Biochemist: The target is the toxin HicA from Sphingomonadaceae, possibly just one domain of it: MNQITKTYAWLLENPRGTLSFRDFERLLTAFGFTHVRTVGSHRQYVHPRVQRPFPVQPDGKDAKRYQVREFLDMIAANRLEMED

The starting minibinder is: SSEAEERREDFLDMLDNGQEYFGELMDDFQEVLAAGGDPEELKIIAQALIDLEEMQEDSKKKYAIPSPDLEKLMEQIKEGIKIVQKAVRKAEN

A model of the two together, with the target as the first chain:
Amino acid sequence: MNQITKTYAWLLENPRGTLSFRDFERLLTAFGFTHVRTVGSHRQYVHPRVQRPFPVQPDGKDAKRYQVREFLDMIAANRLEMED
Amino acid sequence: SSEAEERREDFLDMLDNGQEYFGELMDDFQEVLAAGGDPEELKIIAQALIDLEEMQEDSKKKYAIPSPDLEKLMEQIKEGIKIVQKAVRKAEN
């Protein structure tokens, strides 16, 4: 199991856990999101199956917990899959 | 702790982030105007405001938590969209 798959499995088991922003961006990329621009402090990520950009920004070195949850909700709602 | 409490915490964090992002977008708008009003940069800001409004509308439905602060933010975003879109039209002429 590669590192990003292990990180995703951990996140599903620890939904309130602290995820680094670097790992959050790696997960976004692994699920097919692409960083297309930065507006203000927010990095805008797009996915072909998601209607609008997903803006994210770090909280220090960490991902914001509510944004990680929104990411997980988008995976479920849009049936996104890790790219291989 | 409880699922309801977690959902309320996520809602409040989302609202706080939305307020912060709106402020950043309007600050960026003023900086673009001061630098000469490049229409492509103004369009990016206008679209980000439109996206933010839609995110707040989705969050309102998703969380179903009555919030005067969320309603105030959504009205502020709508006004910001009007202001920036007017500037876009002016810059394109």
């Amino acid at each position: 199991m590669n590192q990003i798959t292990k990180t995703y499995a951990w996140l599903l088991e620890n939904p309130r856990g602290t995820l680094s922003f670097r790992d959050f961006e790696r997960l976004l990329t692994a699920f097919g999101f692409t960083h297309v621009r930065t507006v203000g402090s927010h990095r805008q990520y797009v996915h072909p199956r998601v209607q609008r950009p997903f803006p994210v920004q770090p909280d220090g070195k960490d991902a914001k917990r509510y944004q990680v949850r929104e990411f997980l909700d988008m995976i479920a709602a849009n049936r996104l899959e890790m790219e291989d | 702790s409880s699922e309801a409490e977690e959902r309320r915490e996520d809602f409040l964090d989302m609202l706080d982030n939305g307020q912060e992002y709106f402020g950043e977008l309007m600050d960026d708008f003023q900086e673009v105007l001061a630098a000469g009003g490049d229409p492509e940069e103004l369009k990016i800001i206008a679209q980000a405001l439109i996206d933010l409004e839609e995110m707040q509308e989705d969050s309102k439905k998703k969380y179903a938590i009555p919030s005067p602060d969320l309603e105030k933010l959504m009205e502020q975003i709508k006004e910001g969209i009007k202001i920036v879109q007017k500037a876009v039209r002016k810059a394109e002429n």

Where do they meet?

Structural biologist: The site spans the target's strand residues R37, V39, H42, Q44 and P55, loop residues including R16, G40, S41, R52 and K64, and a helical stretch from R65 to D73. Binder helix 1 runs past R16, Y66, H42 and V39, while helix 2 reaches R52, P55 and D73. All structures and outcomes here are computed predictions, not assay results.

Biochemist: What does L25Y, in binder helix 1, do?

Structural biologist: Predicted binding is far weaker. Leucine rests against the target's V39, and tyrosine adds contact with H42. However, the binder loses hydrogen bonds from N17, Y21 and E24 to the target's Y66, Q44 and S41 backbone, respectively. Y21 finds other partners, but the larger ring seems to unsettle its neighbors.

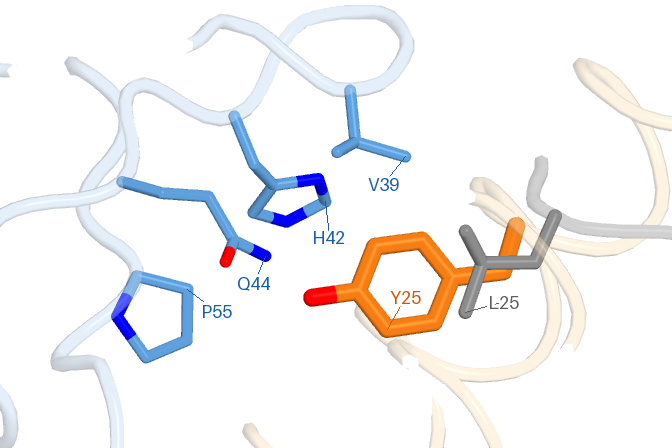
L25Y near target V39, H42, Q44 and P55, with the old side chain gray, the new one orange and target residues blue. Only one of the repeated predictions is pictured each time, with dashes for its possible hydrogen bonds; the text goes by what most predictions agree on, which may be fewer bonds.

Biochemist: And Y21W, a turn earlier?

Structural biologist: It ranks worse. Tyrosine lies against the target's H42 and P55 and hydrogen-bonds to Q44. Tryptophan touches the same residues but bonds to the V39 backbone instead. Salt bridges to target R16 and K64 disappear, so accommodating the indole may cost more than it returns.

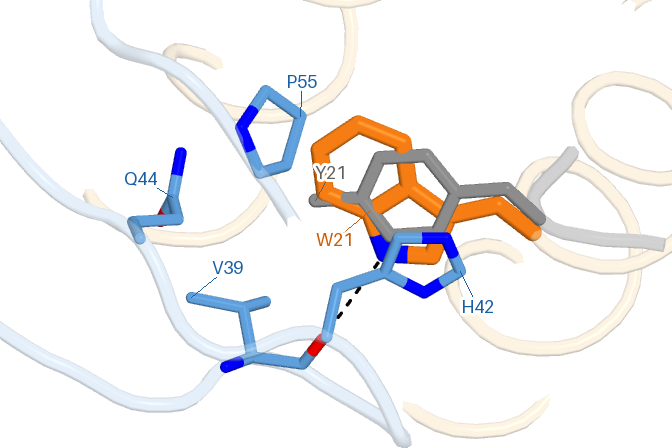
Y21W with target V39, H42, Q44 and P55.

Biochemist: How about Y21K?

Structural biologist: That is computed to be strongly unfavorable. The binder can no longer be placed with confidence, so there are no reliable new contacts. A positive charge plausibly suits this arginine-rich surface poorly.

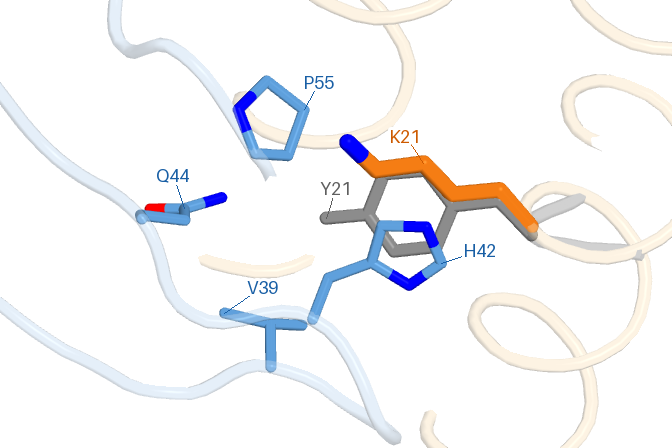
Y21K laid onto the earlier design's pose, with target V39, H42, Q44 and P55.

Biochemist: What happens with M55F, in helix 2?

Structural biologist: Predicted binding is stronger, and this becomes the working design. Methionine touches the target's R52 and P55, whereas phenylalanine leans on E70. Helix 1 also changes partners: binder E9 and D10 pair with target R65, and D13 with K64, while the E9 and E20 salt bridges to R16 and K64 go. The benefit may come from this resettling rather than the ring itself.

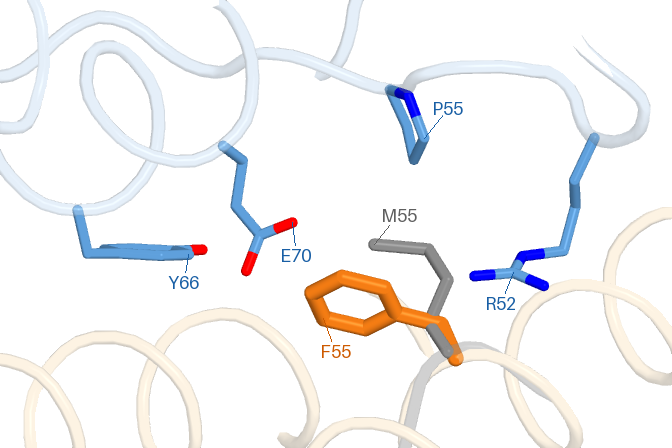
M55F with target R52, P55, Y66 and E70.

Biochemist: Then D51L, on the same helix?

Structural biologist: The design ranks worse. Aspartate touches the target's R52, and leucine extends that contact to P53. But it removes a negative charge beside an arginine, and the binder's D10 and D13 lose their salt bridges. Those losses probably outweigh the extra packing.

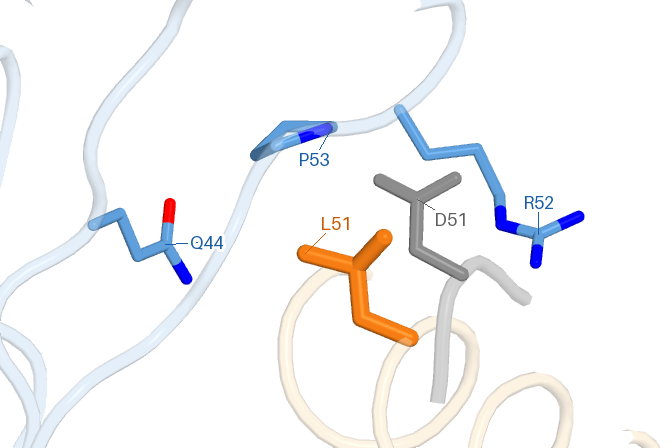
D51L with target Q44, R52 and P53.

Biochemist: What does the trial of A48D give?

Structural biologist: It is computed to be favorable and joins M55F in the working design. Alanine only grazes the target's Q44. Aspartate hydrogen-bonds to it and forms a salt bridge with R37, apparently supplying a partner that a methyl group cannot. Meanwhile, binder N17 shifts a hydrogen bond from target Q67 to Q57.

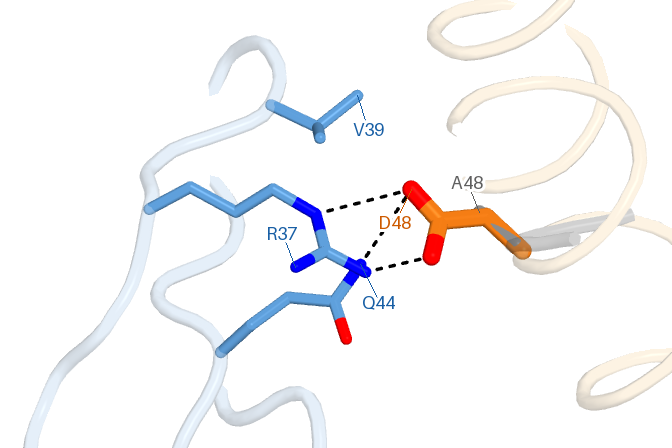
A48D with target R37, V39 and Q44.

Biochemist: Back in helix 1, what about D13W?

Structural biologist: It ranks far worse. Aspartate sits against the target's Y66, but tryptophan leaves no trustworthy binding geometry. Its bulk, or the loss of an acid near target K64 and R65, could be responsible.

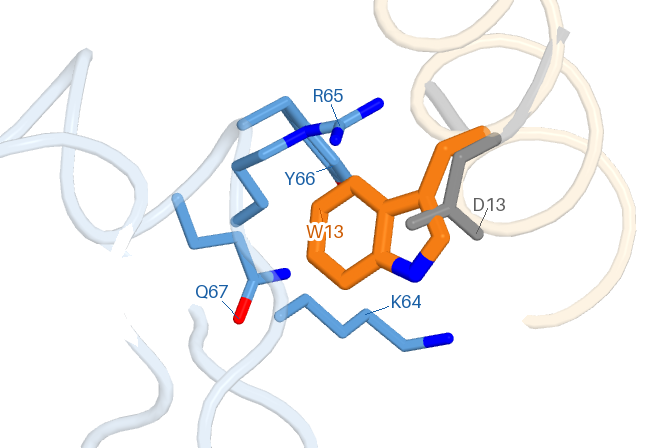
D13W laid onto the earlier design's pose, with target K64, R65, Y66 and Q67.

Biochemist: And D13Y?

Structural biologist: Predicted binding is weaker, though less drastically. Tyrosine touches the target's Y66 just as aspartate does, so the contacts don't explain the drop. Both aromatic changes remove a charge and add bulk, and either could matter.

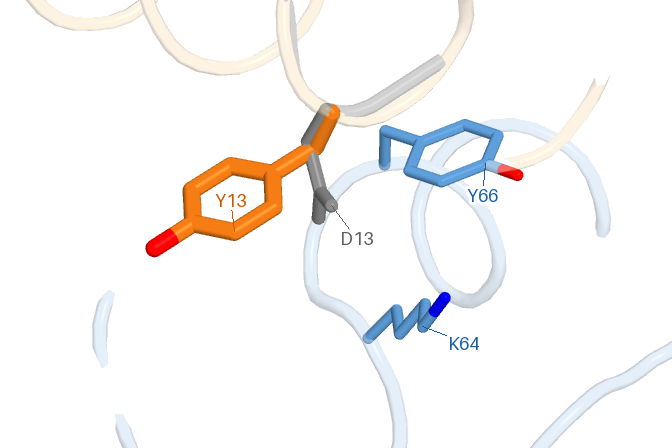
D13Y with target K64 and Y66.

Biochemist: How does E24N fare?

Structural biologist: This change is computed to be unfavorable. Glutamate lies along the target's V39–S41 segment, hydrogen-bonding to H42 and to both the side chain and backbone of S41. Asparagine still touches V39 and G40 but makes none of those bonds, probably because it is shorter and neutral. Binder K62 also loses its salt bridge to target E70.

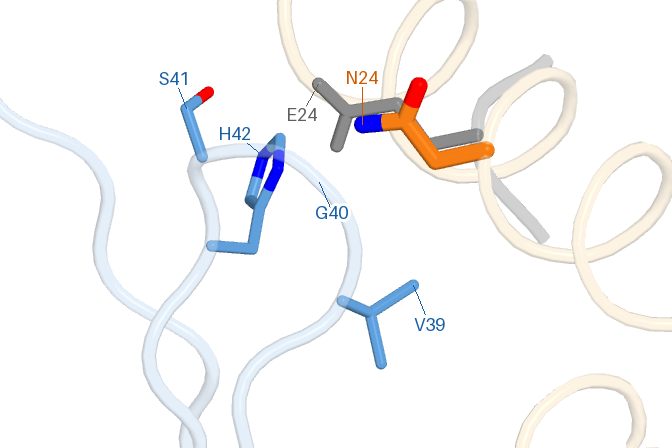
E24N with target V39, G40, S41 and H42.

Biochemist: What about E6I, near the binder's N-terminus?

Structural biologist: It ranks about the same, so the working design keeps glutamate. Isoleucine preserves the packing against target R16 but gives up the salt bridge, suggesting that this peripheral charge pair contributes little.

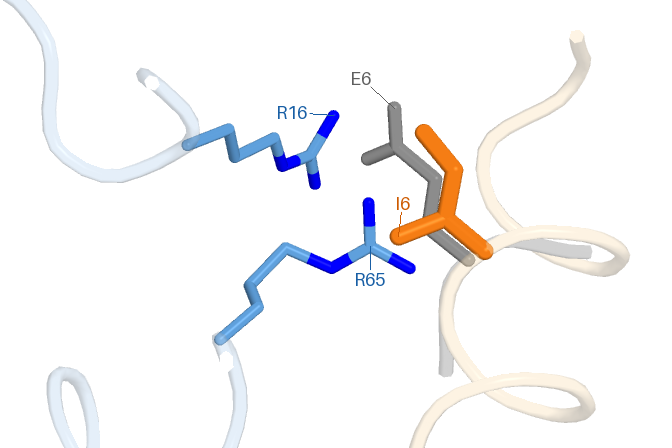
E6I with target R16 and R65.

Biochemist: And N17H, in the middle of helix 1?

Structural biologist: Predicted binding is much weaker. Asparagine hydrogen-bonds to the target's H42, Q57 and Y66. Histidine loses only the Q57 bond among these, and binder D10 loses its bridge to target R65. The ring may fit this polar junction poorly, but the contacts hardly account for so large a drop.

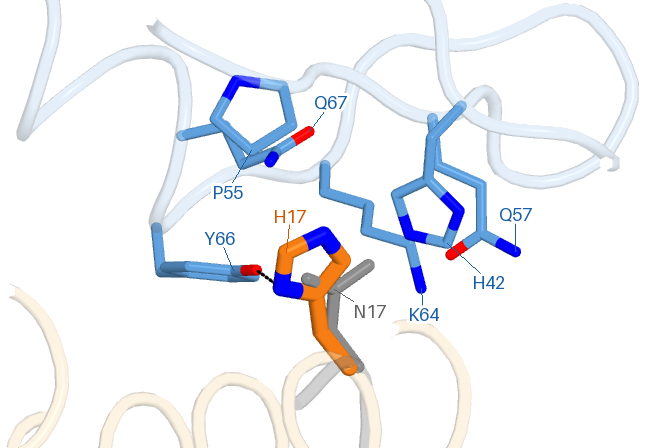
N17H with target H42, P55, Q57, K64, Y66 and Q67.

Biochemist: What does N17D do there?

Structural biologist: It ranks better and is carried forward with M55F and A48D. Aspartate keeps the bonds to target H42 and Y66, swaps Q57 for Q67, and adds a salt bridge to K64, although binder D13 slips off Y66. Nearly the same shape now carries a complementary charge, which probably explains the gain.

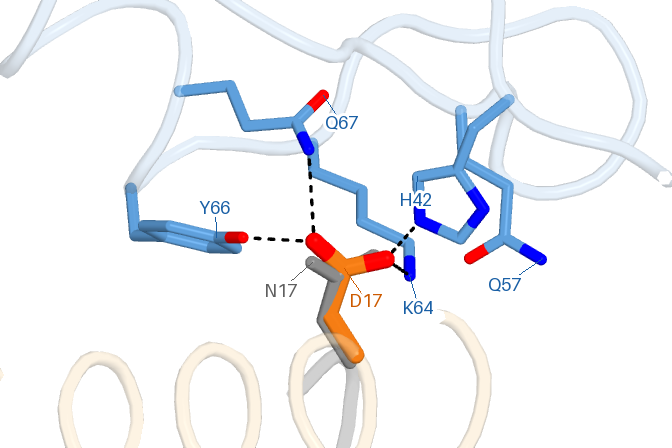
N17D with target H42, Q57, K64, Y66 and Q67.

Biochemist: How does the working design take Y21R?

Structural biologist: Predicted binding becomes far weaker. Arginine retains tyrosine's contacts with target H42 and P55, and even the Q44 hydrogen bond, losing only the V39 contact. That alone seems insufficient, so, as with lysine, I suspect the positive charge.

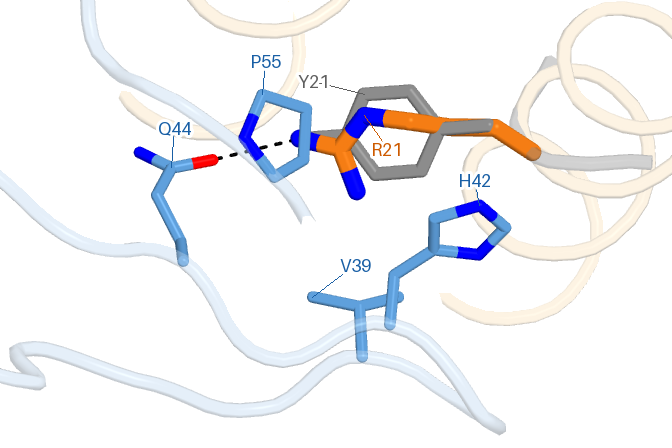
Y21R with target V39, H42, Q44 and P55.

Biochemist: And Y21A?

Structural biologist: That ranks far worse. The binder adopts a different pose, with alanine against the target's Y66 instead of V39, H42 and P55. A side chain that reaches across this strand surface appears to help position the binder.

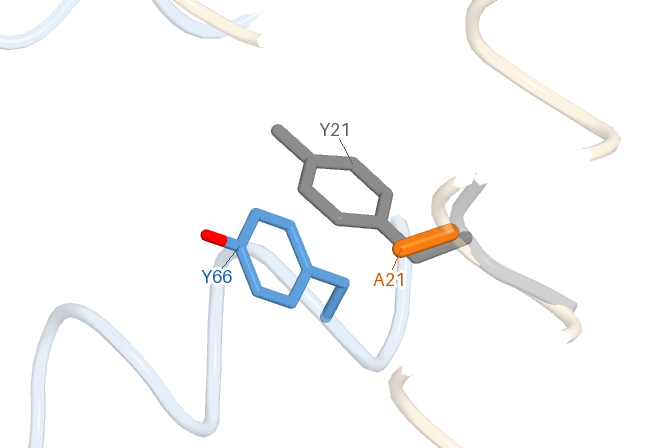
Y21A with target Y66, the old binder laid onto the new pose.

Biochemist: What comes of D28E, further along helix 1?

Structural biologist: Predicted binding is essentially unchanged, and aspartate stays. It only brushes the target's V39, while the longer glutamate reaches R37 to form a salt bridge. Binder D48 already pairs with that arginine, which may leave little to gain.

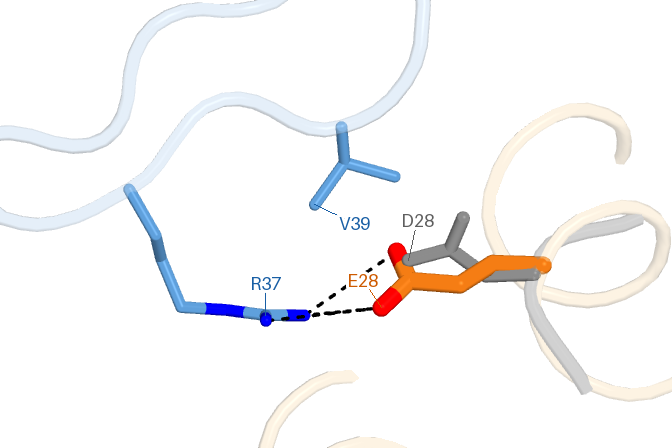
D28E with target R37 and V39.

Biochemist: What about F55T, in helix 2?

Structural biologist: The ranking barely moves, so phenylalanine remains. Threonine trades the packing on target E70 for a hydrogen bond to R52. Binder E54 gains a salt bridge to R52, while K62 loses its bridge to E70. These exchanges seem to balance, so the working design doesn't appear to need a ring here.

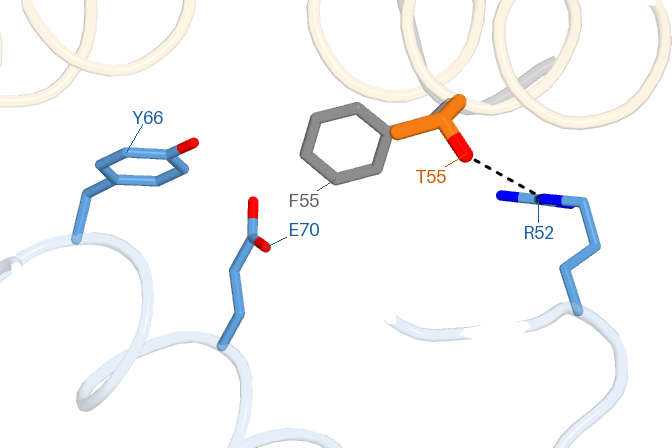
F55T with target R52, Y66 and E70.

Biochemist: And E6D?

Structural biologist: It is computed to be neutral and isn't adopted. The shorter acid keeps both the packing and the salt bridge with target R16, consistent with a tolerant position.

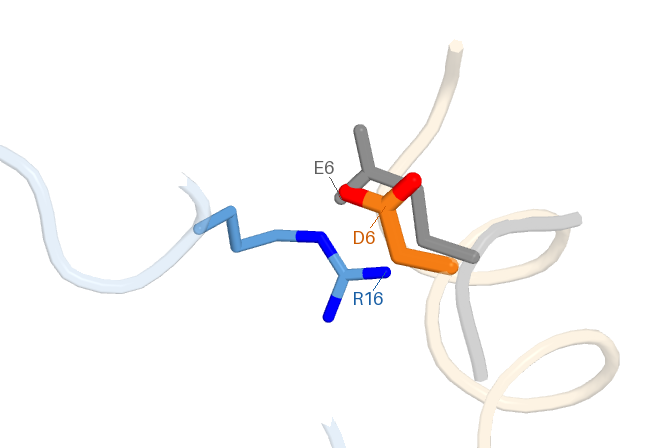
E6D with target R16.

Biochemist: How does Y21Q turn out?

Structural biologist: It ranks about level with the working design, which keeps tyrosine. Glutamine still lies against target H42 and P55, but loses the V39 contact and the Q44 hydrogen bond. Binder D48 also loses its bond to Q44, while E20 and F55 gain contacts with target H42 and Y66, respectively. A neutral side chain with enough reach can apparently stand in for the ring.

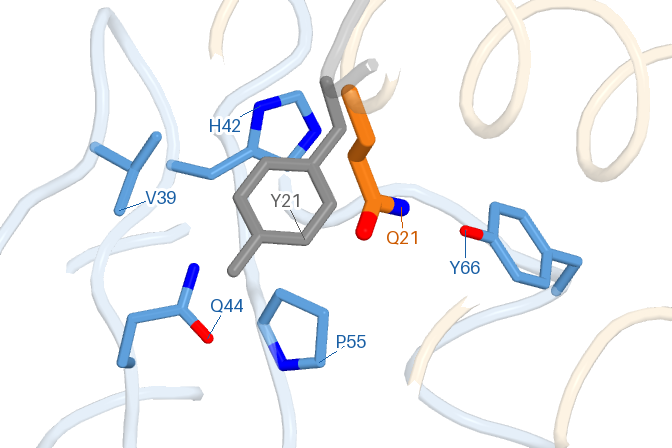
Y21Q with target V39, H42, Q44, P55 and Y66.

Biochemist: Which design is best overall?

Structural biologist: The one carrying M55F, A48D and N17D. It ranks far better than the start, and its interface is predicted with confidence. Its sequence is: SSEAEERREDFLDMLDDGQEYFGELMDDFQEVLAAGGDPEELKIIAQDLIDLEEFQEDSKKKYAIPSPDLEKLMEQIKEGIKIVQKAVRKAEN

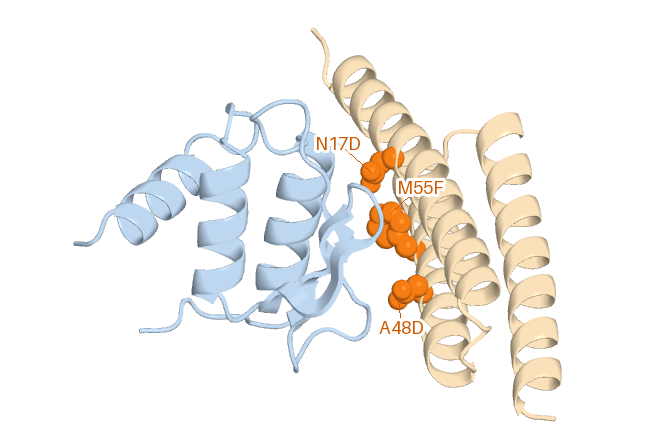
The final complex, with the target pale blue, the binder pale orange and side chains that differ from the start as orange spheres.

Biochemist: So what does this target want from a binder?

Structural biologist: The predictions favor well-placed acids around a neutral residue at binder position 21. Aspartate suits position 17, among target H42, K64, Y66 and Q67, and position 48, facing R37 and Q44. Position 24 favors glutamate, which reaches target S41 and H42. Position 21 takes tyrosine or glutamine across target H42 and P55, with leucine at 25 against V39. At 55, phenylalanine is preferred to methionine, and threonine does about as well as phenylalanine. Position 6 is forgiving, and 28 accepts either acid.

The predictions disfavor a positive charge, alanine or tryptophan at 21, histidine at 17, asparagine at 24 and tyrosine at 25. They also favor keeping the aspartates at 13 and 51 over the aromatic or hydrophobic replacements tried. On this target, an added contact is not always a gain, especially when others are disturbed to make it.